Reading a nanobody's interface with acylphosphatase

The starting design is a 118-residue nanobody modelled against two helices of an acylphosphatase from Pseudomonadota. All structures here are computed, and every outcome reflects a prediction about the interface rather than a measurement.

Target sequence: MKSCRRCVISGRVQGVYFRQGTLEQAEKCGVKGWVRNLNNGDVECVICGDNEALEQLMTWLHQGPPSAHVVKMESSDIPWEEHTGFSIRR

Starting design: ELQLVESGGGLVQAGGSLTVSCAASGRTISFSVMGWSRQAPGKERELVAVIYELFDPQYADTVKGRFTISRDNAKNTLYLQMNSLKPEDTAMYYCAANKDPRTYEWYWGQGTQVTVSG

Structure prediction before any mutation:
């Protein structure tokens, strides 16, 4: 079953390769969508794909890349969005 | 009921190696994401390794290069190979299965003690 989710990740998450790490993991598991930095210092992403892949990716996002320190992640289900790949947005 | 049962702990000399294992059984949970944590006396529990179905494993910096997580899905068994053991690796080692990826919650076993001397 496929769905889309929006995640907002807080902590020391900008300037630590978080967006690039997220893109690399999404490509490995066939998840589409995007990731971006927010002005408040958080990272935001939309992830769309098979529910099992989304669950594994969300567990990865809680840890993040080696230099990151995630304090909190908030997520919500969102309506399906058609994406052709996974990208870093501004 | 999910049951996670660790085994293989024991006393080992510094510089030595040990494999701990975790038998997973029960009717309730997919084991797509599993891991190992450890807790030394007087310290907080720390996650040392995570294994995924779809990604490469993740390791804590303190064990990277020395520990290897693996699993045998046919046997529902998770392994942690620990090489080049140090006294600071002394801890209770817990098997974990991811309960809720949204909240980063895990089921835990009862643990197996690893003691590294010398």

Residues are numbered sequentially along each chain, without an antibody numbering scheme. One target helix carries Gln25, Lys28 and Cys29, and the other includes Glu55 through Gln63. The binder's CDR2 loop spans both: its Phe55 sits between them, its Tyr52 rests on target Thr59 and Trp60, and its Asp56 forms a salt bridge with target Lys28. CDR1 touches target Gln56, while CDR3 lies along the second helix around Thr59 and His62. This design is the first running best, and a mutant replaces it only by ranking higher.

1. Does p.Glu53Pro, in CDR2, affect how the binder binds the target? It seems to: predicted binding weakens. Binder Glu53 hydrogen-bonds to target Gln56 through both backbone and side chain, although it lies near the like charge of target Glu52. The proline mutant cannot be placed reliably, so losing those bonds is only a possible explanation. The starting design stays.

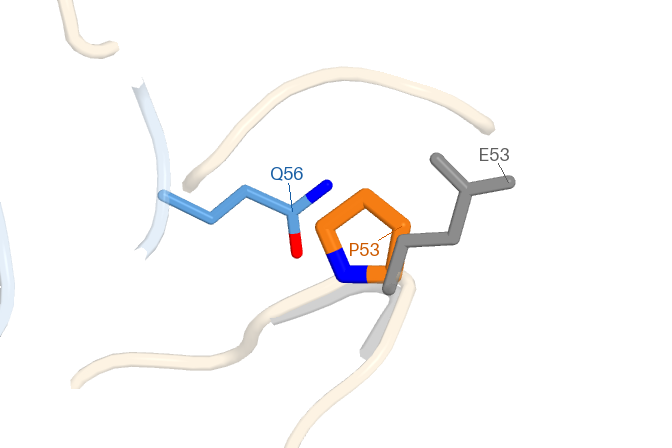
The p.Glu53Pro site beside target Gln56, with the old side chain gray, the new one orange and the target's residues blue. Here and below, any dashes link polar atoms that lie close in one sampled model; the text follows the consensus of the predictions, so the two can differ.

2. Is p.Tyr104Leu, in CDR3, bad news for binding? No, the prediction is neutral. Tyrosine lies against target Thr59 and His62 and hydrogen-bonds to Gln63. Leucine meets target Met58 and Met73 instead, and binder Arg102 loses its backbone hydrogen bond to target His62. New hydrophobic contact may offset the polar losses. The mutation is not kept.

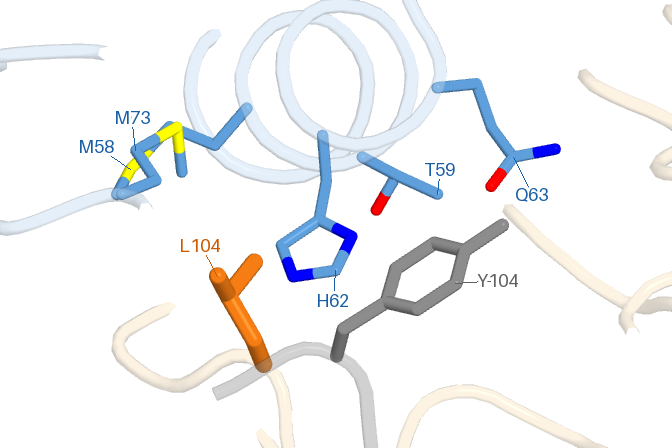
The p.Tyr104Leu site with target Met58, Thr59, His62, Gln63 and Met73.

3. Does p.Thr103Glu, in CDR3, reduce the binder's affinity? No, computed affinity seems steady. Threonine only grazes target His62, and glutamate finds no lasting partner. A side chain so peripheral probably has little to lose or offer, and the running best keeps threonine.

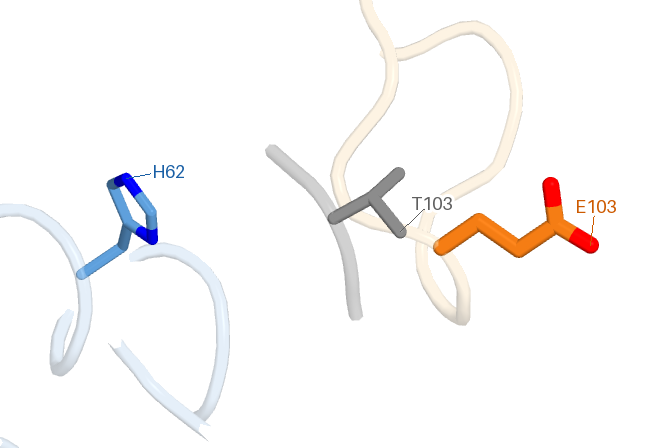
The p.Thr103Glu site near target His62.

4. Is the CDR3 mutant p.Arg102Tyr an improvement over the running best? No, it is a predicted step backward. Arginine forms a salt bridge with target Asp77, leans on Met58 and the similarly charged Arg5, and bonds to His62 through its backbone. Tyrosine cannot supply the salt bridge, which may matter, but the mutant's placement is too uncertain to tell. Arginine stays.

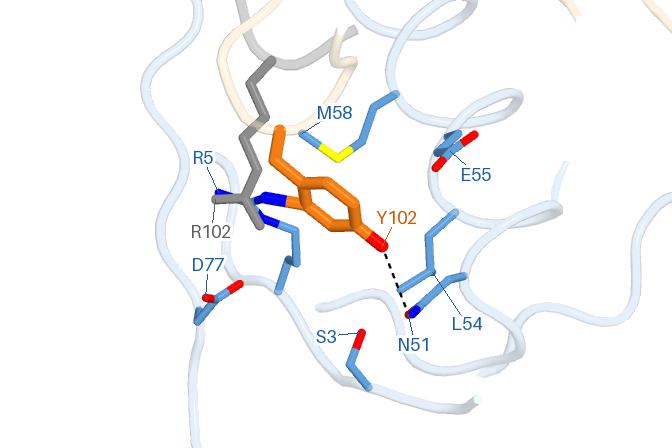
The p.Arg102Tyr site with target residues including Arg5, Glu55, Met58 and Asp77.

5. What is the likely effect of p.Phe55Leu, in CDR2? A large gain in predicted binding. Phenylalanine contacts target Gln25, Lys28 and Cys29 on one helix and Gln56, Leu57 and Trp60 on the other. Leucine gives up Lys28 and Leu57, while binder Tyr52 gains contact with target Gln56 and a hydrogen bond to the Trp60 backbone. A smaller, nonaromatic hydrophobe may let the loop seat more comfortably. This mutant becomes the running best.

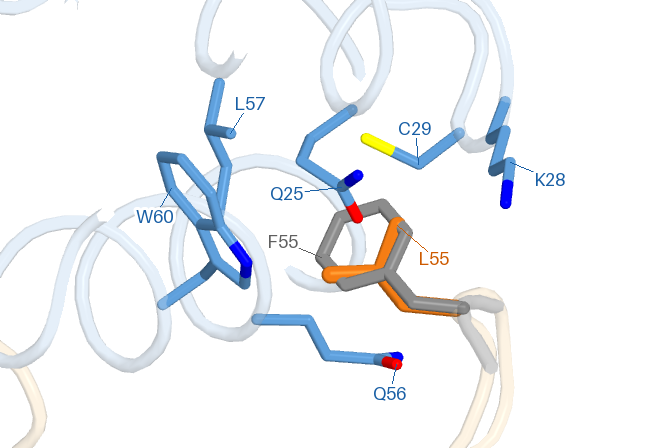
The p.Phe55Leu site among target Gln25, Lys28, Cys29, Gln56, Leu57 and Trp60.

6. Would the binder bind better or worse after p.Arg102Ser? Far worse, the prediction says. Serine is uncharged and too short to match arginine's reach toward target Met58 and Asp77, and no dependable arrangement of the complex emerges. With tyrosine also falling short, this CDR3 position appears to favor a long, flexible, positive side chain. Arginine is retained.

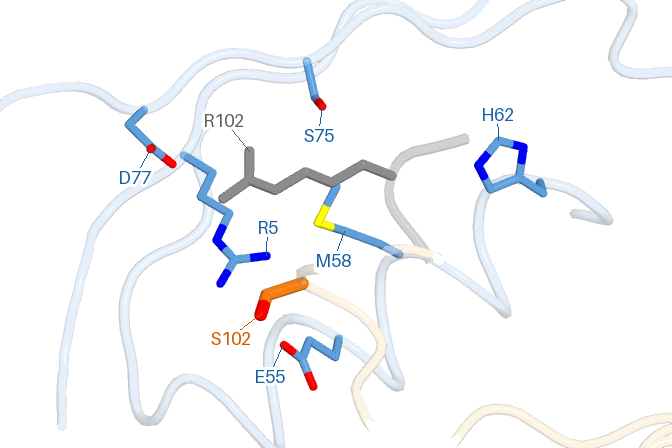
The p.Arg102Ser mutant laid onto the earlier pose, with target Arg5, Glu55, Met58, His62, Ser75 and Asp77.

7. Does p.Gln58Tyr, in CDR2, make a difference to binding? It seems to: modelled binding weakens sharply. Glutamine rests against target Trp60 and Gln63 and hydrogen-bonds to the backbone of Gly64, just past the helix. The mutant has no trustworthy position on the target, but a rigid ring plausibly fits poorly where a slim amide reaches the backbone. Glutamine stays.

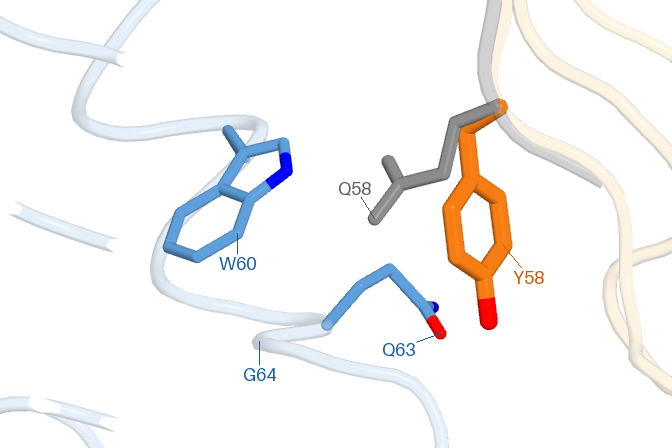
The p.Gln58Tyr mutant laid onto the earlier pose, with target Trp60, Gln63 and Gly64.

8. Is p.Asn98Leu, in CDR3, bad news for binding? No, good news: predicted binding rises. Asparagine hydrogen-bonds to target Thr59, which leucine merely brushes. Binder Tyr52 also loses its bond to target Trp60, and binder Leu55 loses contact with the same residue. These losses do not explain the gain, though leucine may be cheaper to shield from water than an amide. The mutation joins Leu55 in the running best.

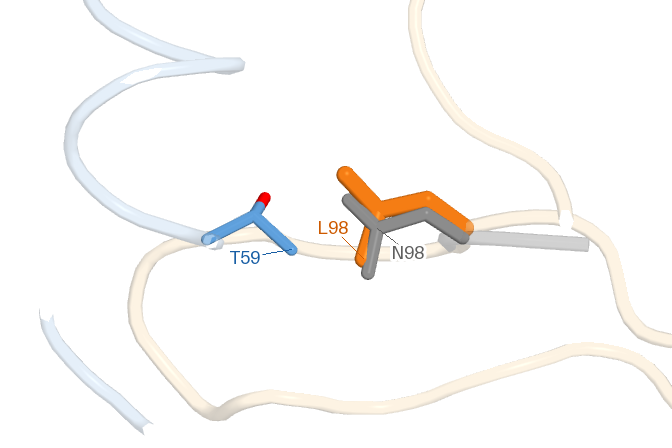
The p.Asn98Leu site beside target Thr59.

9. Does the reversal p.Leu55Phe reduce the binder's affinity? Yes, computed affinity drops steeply. Leucine now touches target Gln25, Cys29 and Gln56, and phenylalanine adds Lys28, Leu57 and Trp60. Touching more of the target need not mean fitting it better, and the ring may crowd the space between the helices. Leucine stays.

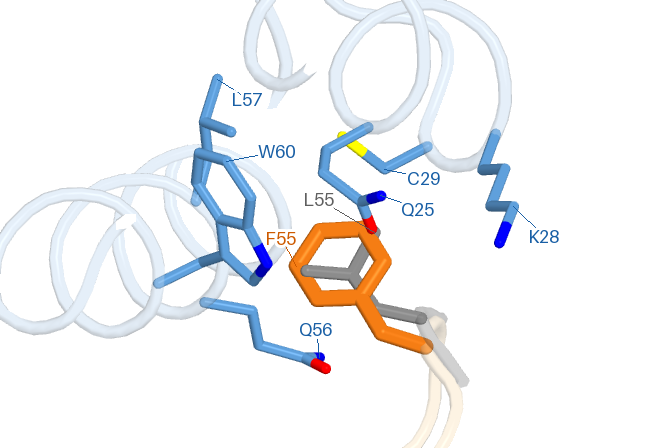
The p.Leu55Phe site among target Gln25, Lys28, Cys29, Gln56, Leu57 and Trp60.

10. Is p.Tyr104Phe an improvement over the running best? No, it is predicted to be on par. Tyrosine contacts target His62 and hydrogen-bonds to Gln63. Without the hydroxyl, the ring lies against target Thr59, His62 and Gln63, which suggests that the bond is dispensable or that packing makes up for it. The running best is unchanged.

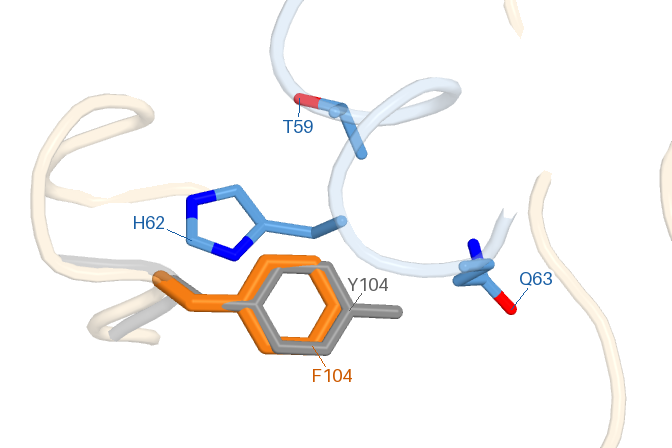
The p.Tyr104Phe site with target Thr59, His62 and Gln63.

11. What is the likely effect of p.Tyr104Leu on the present running best? A gain in modelled binding. Leucine gives up the hydrogen bond to target Gln63, keeps His62 and adds Thr59. In CDR2, Tyr52 regains its bond to the target's Trp60 backbone, Gln58 meets target Trp60, and Leu55 reaches target Lys28. The same mutation is neutral in mutant 2, where it faces the target's methionines, so the binder's Leu55 and Leu98 apparently alter how it settles. Leu104 is carried forward.

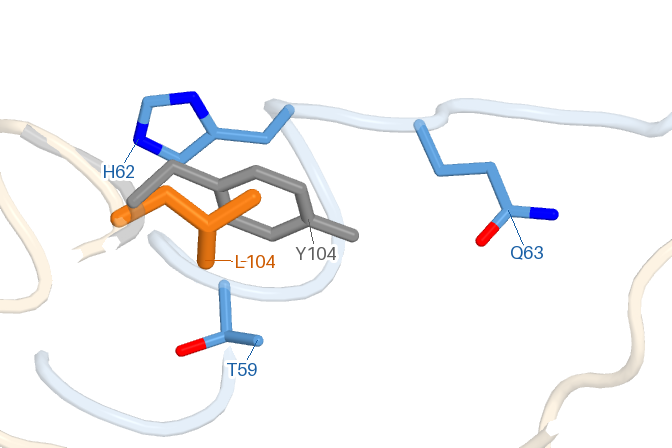
The p.Tyr104Leu site with target Thr59, His62 and Gln63.

12. Would the binder bind better or worse after p.Pro101Lys, in CDR3? Much worse, by prediction. Proline sits against target Glu55 and Met58, and its backbone bonds to His62. Lysine keeps only Glu55, adding a salt bridge to it. Among other shifts, binder Arg102 leaves target Met58, binder Val33 leaves target Thr59, and binder Glu53 nears the like charge of target Glu52. Proline's rigidity may be worth more than the new charge pair, and proline stays.

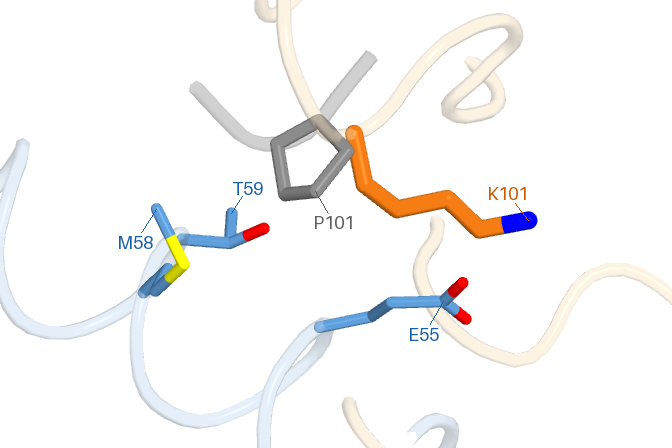
The p.Pro101Lys site with target Glu55, Met58 and Thr59.

13. Does p.Glu53Pro affect binding when made on the present running best? It seems to: predicted binding improves. Proline trades a backbone hydrogen bond to target Gln56 for packing against it. Binder Leu55 regains target Trp60, and binder Gln58 bonds to the backbones of target Trp60 and Gly64. Meanwhile binder Ser32 lets go of target Glu55 and Gln56, and binder Leu54 stops leaning on Gln56. Given the loss in mutant 1, stiffening CDR2 may help only when the surrounding interface suits that shape. Pro53 enters the running best.

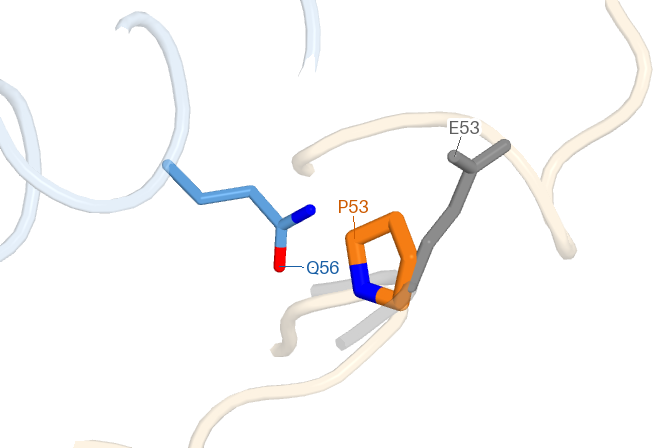
The p.Glu53Pro site beside target Gln56.

14. Is p.Val33Ala, in CDR1, bad news for binding? No, the computed news is neutral. Valine touches target Gln56 and Thr59, while alanine keeps only Thr59. Binder Ser32 picks up target Glu55 as binder Leu98 loses it, and binder Asp56 meets target Gln25. These small exchanges may cancel out. Valine remains.

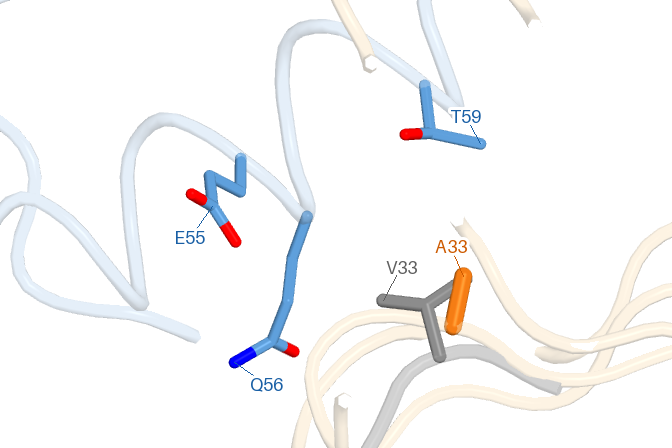
The p.Val33Ala site with target Glu55, Gln56 and Thr59.

15. Does p.Pro53His reduce the binder's affinity? Yes, affinity is expected to decrease. Histidine restores the backbone hydrogen bond to target Gln56 in place of proline's packing. However, binder Leu55 loses target Trp60, and binder Gln58 loses its bonds to the target backbone. These contacts arrive with proline and leave with it, supporting the idea that it shapes the loop in this setting. Proline is kept.

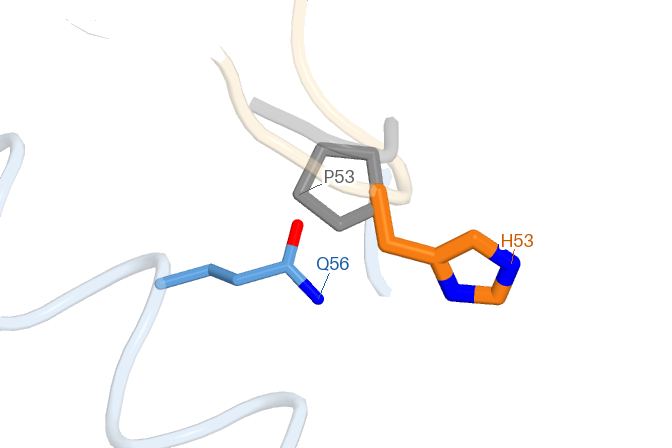
The p.Pro53His site beside target Gln56.

16. Is the CDR2 mutant p.Tyr52Ser an improvement over the running best? No, it is a long step backward in predicted binding. Tyrosine covers target Gln56, Thr59 and Trp60 and hydrogen-bonds to the Trp60 backbone. With serine, the binder's placement is uncertain. Serine has a hydroxyl too, but presumably lacks the surface and reach that the ring provides. Tyrosine stays.

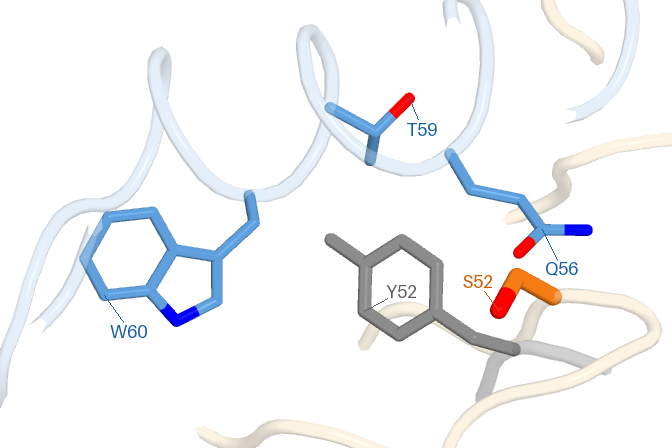
The p.Tyr52Ser site with target Gln56, Thr59 and Trp60.

17. What is the likely effect of p.Leu55His? A large loss in computed binding. Leucine nestles among target Gln25, Cys29, Gln56 and Trp60, whereas the histidine mutant yields no reliable contacts to inspect. Histidine is both flat and polar, and its result alongside phenylalanine's suggests that this spot prefers a compact aliphatic group. Leucine is retained.

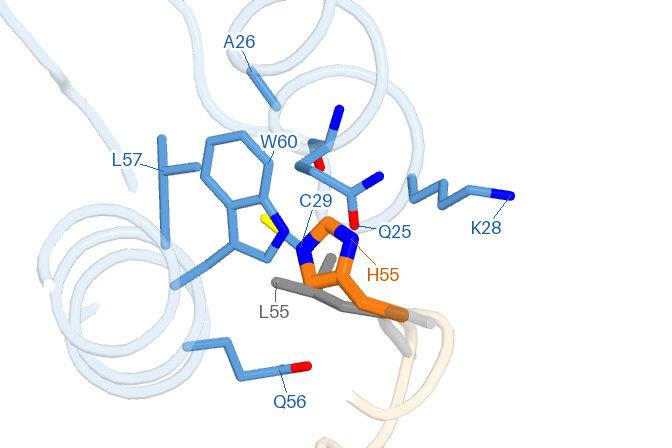
The p.Leu55His mutant laid onto the earlier pose, with target residues including Gln25, Cys29, Gln56 and Trp60.

18. Would the binder bind better or worse after p.Leu98Thr? Worse, according to the prediction. In the running best, this CDR3 leucine rests on target Glu55. Threonine keeps that contact and adds a hydrogen bond, and binder Val33 also reaches Glu55, but binder Gln58 loses its bonds to target Trp60 and Gly64. As with asparagine, a polar side chain seems less useful here even when it finds a partner. Leucine stays.

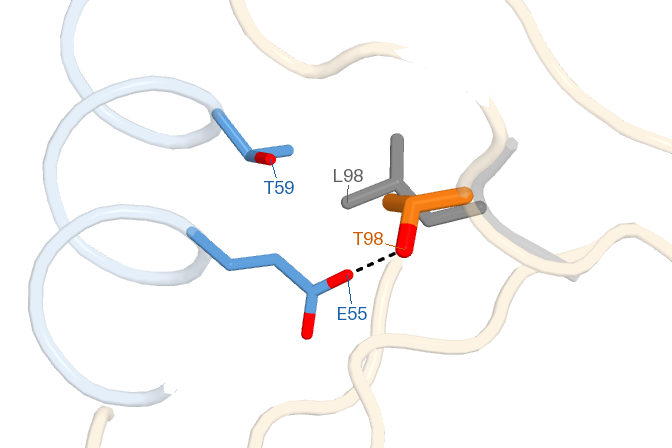
The p.Leu98Thr site with target Glu55 and Thr59.

19. Does p.Trp106His, in CDR3, affect how the binder holds the target? It seems to: modelled binding weakens greatly. Tryptophan lies against target Thr59, while the smaller histidine makes no consistent contact. Binder Leu55 and Gln58 also lose interactions with target Trp60. A new backbone bond from Leu55 to target Gln56, and contact between binder Pro101 and target Met58, apparently cannot compensate. The broad indole may brace the wider interface, and it stays.

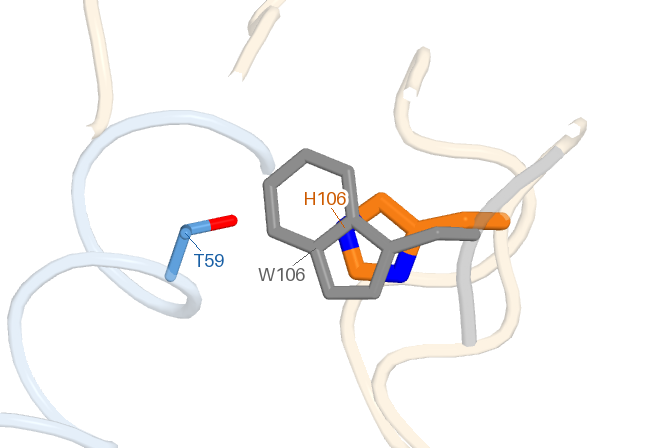
The p.Trp106His site beside target Thr59.

The best design overall is mutant 13, which combines p.Glu53Pro, p.Phe55Leu, p.Asn98Leu and p.Tyr104Leu. It is predicted to bind far better than the start, and its interface is modelled with confidence.

Final design: ELQLVESGGGLVQAGGSLTVSCAASGRTISFSVMGWSRQAPGKERELVAVIYPLLDPQYADTVKGRFTISRDNAKNTLYLQMNSLKPEDTAMYYCAALKDPRTLEWYWGQGTQVTVSG

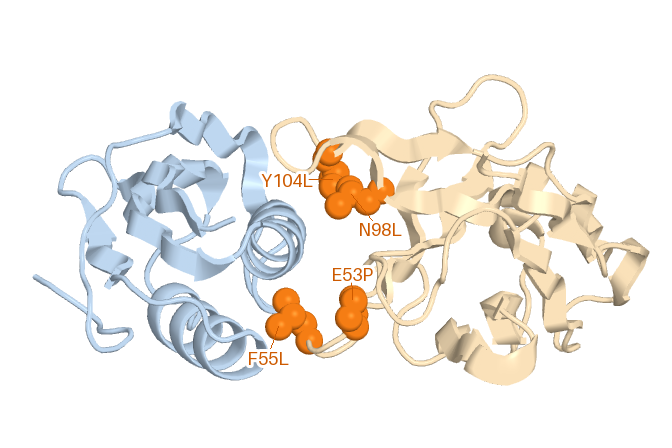
The whole final complex, with the target pale blue, the binder pale orange and the side chains that differ from the start as orange spheres.

What does this target want from a binder? The predictions favor close packing along its helix from Glu55 to Gln63, with CDR2 reaching across to the neighboring helix. In CDR2, they favor a large aromatic residue at Tyr52, a compact aliphatic one at Leu55, and a slim amide at Gln58 that can reach the target backbone. In CDR3, they favor rigid Pro101, long and positive Arg102, broad Trp106 and nonpolar Leu98. The binder's Pro53 and Leu104 help only once other changes are in place, while its positions 33 and 103 tolerate the substitutions tried.

The predictions argue against phenylalanine or histidine at binder position 55, a bulky ring at 58, small polar residues at 98, shrinking Tyr52 or Trp106, and replacing Pro101 or Arg102. They also caution against judging a mutation by a new hydrogen bond or salt bridge alone, since a local gain can come with lost contacts elsewhere on the interface.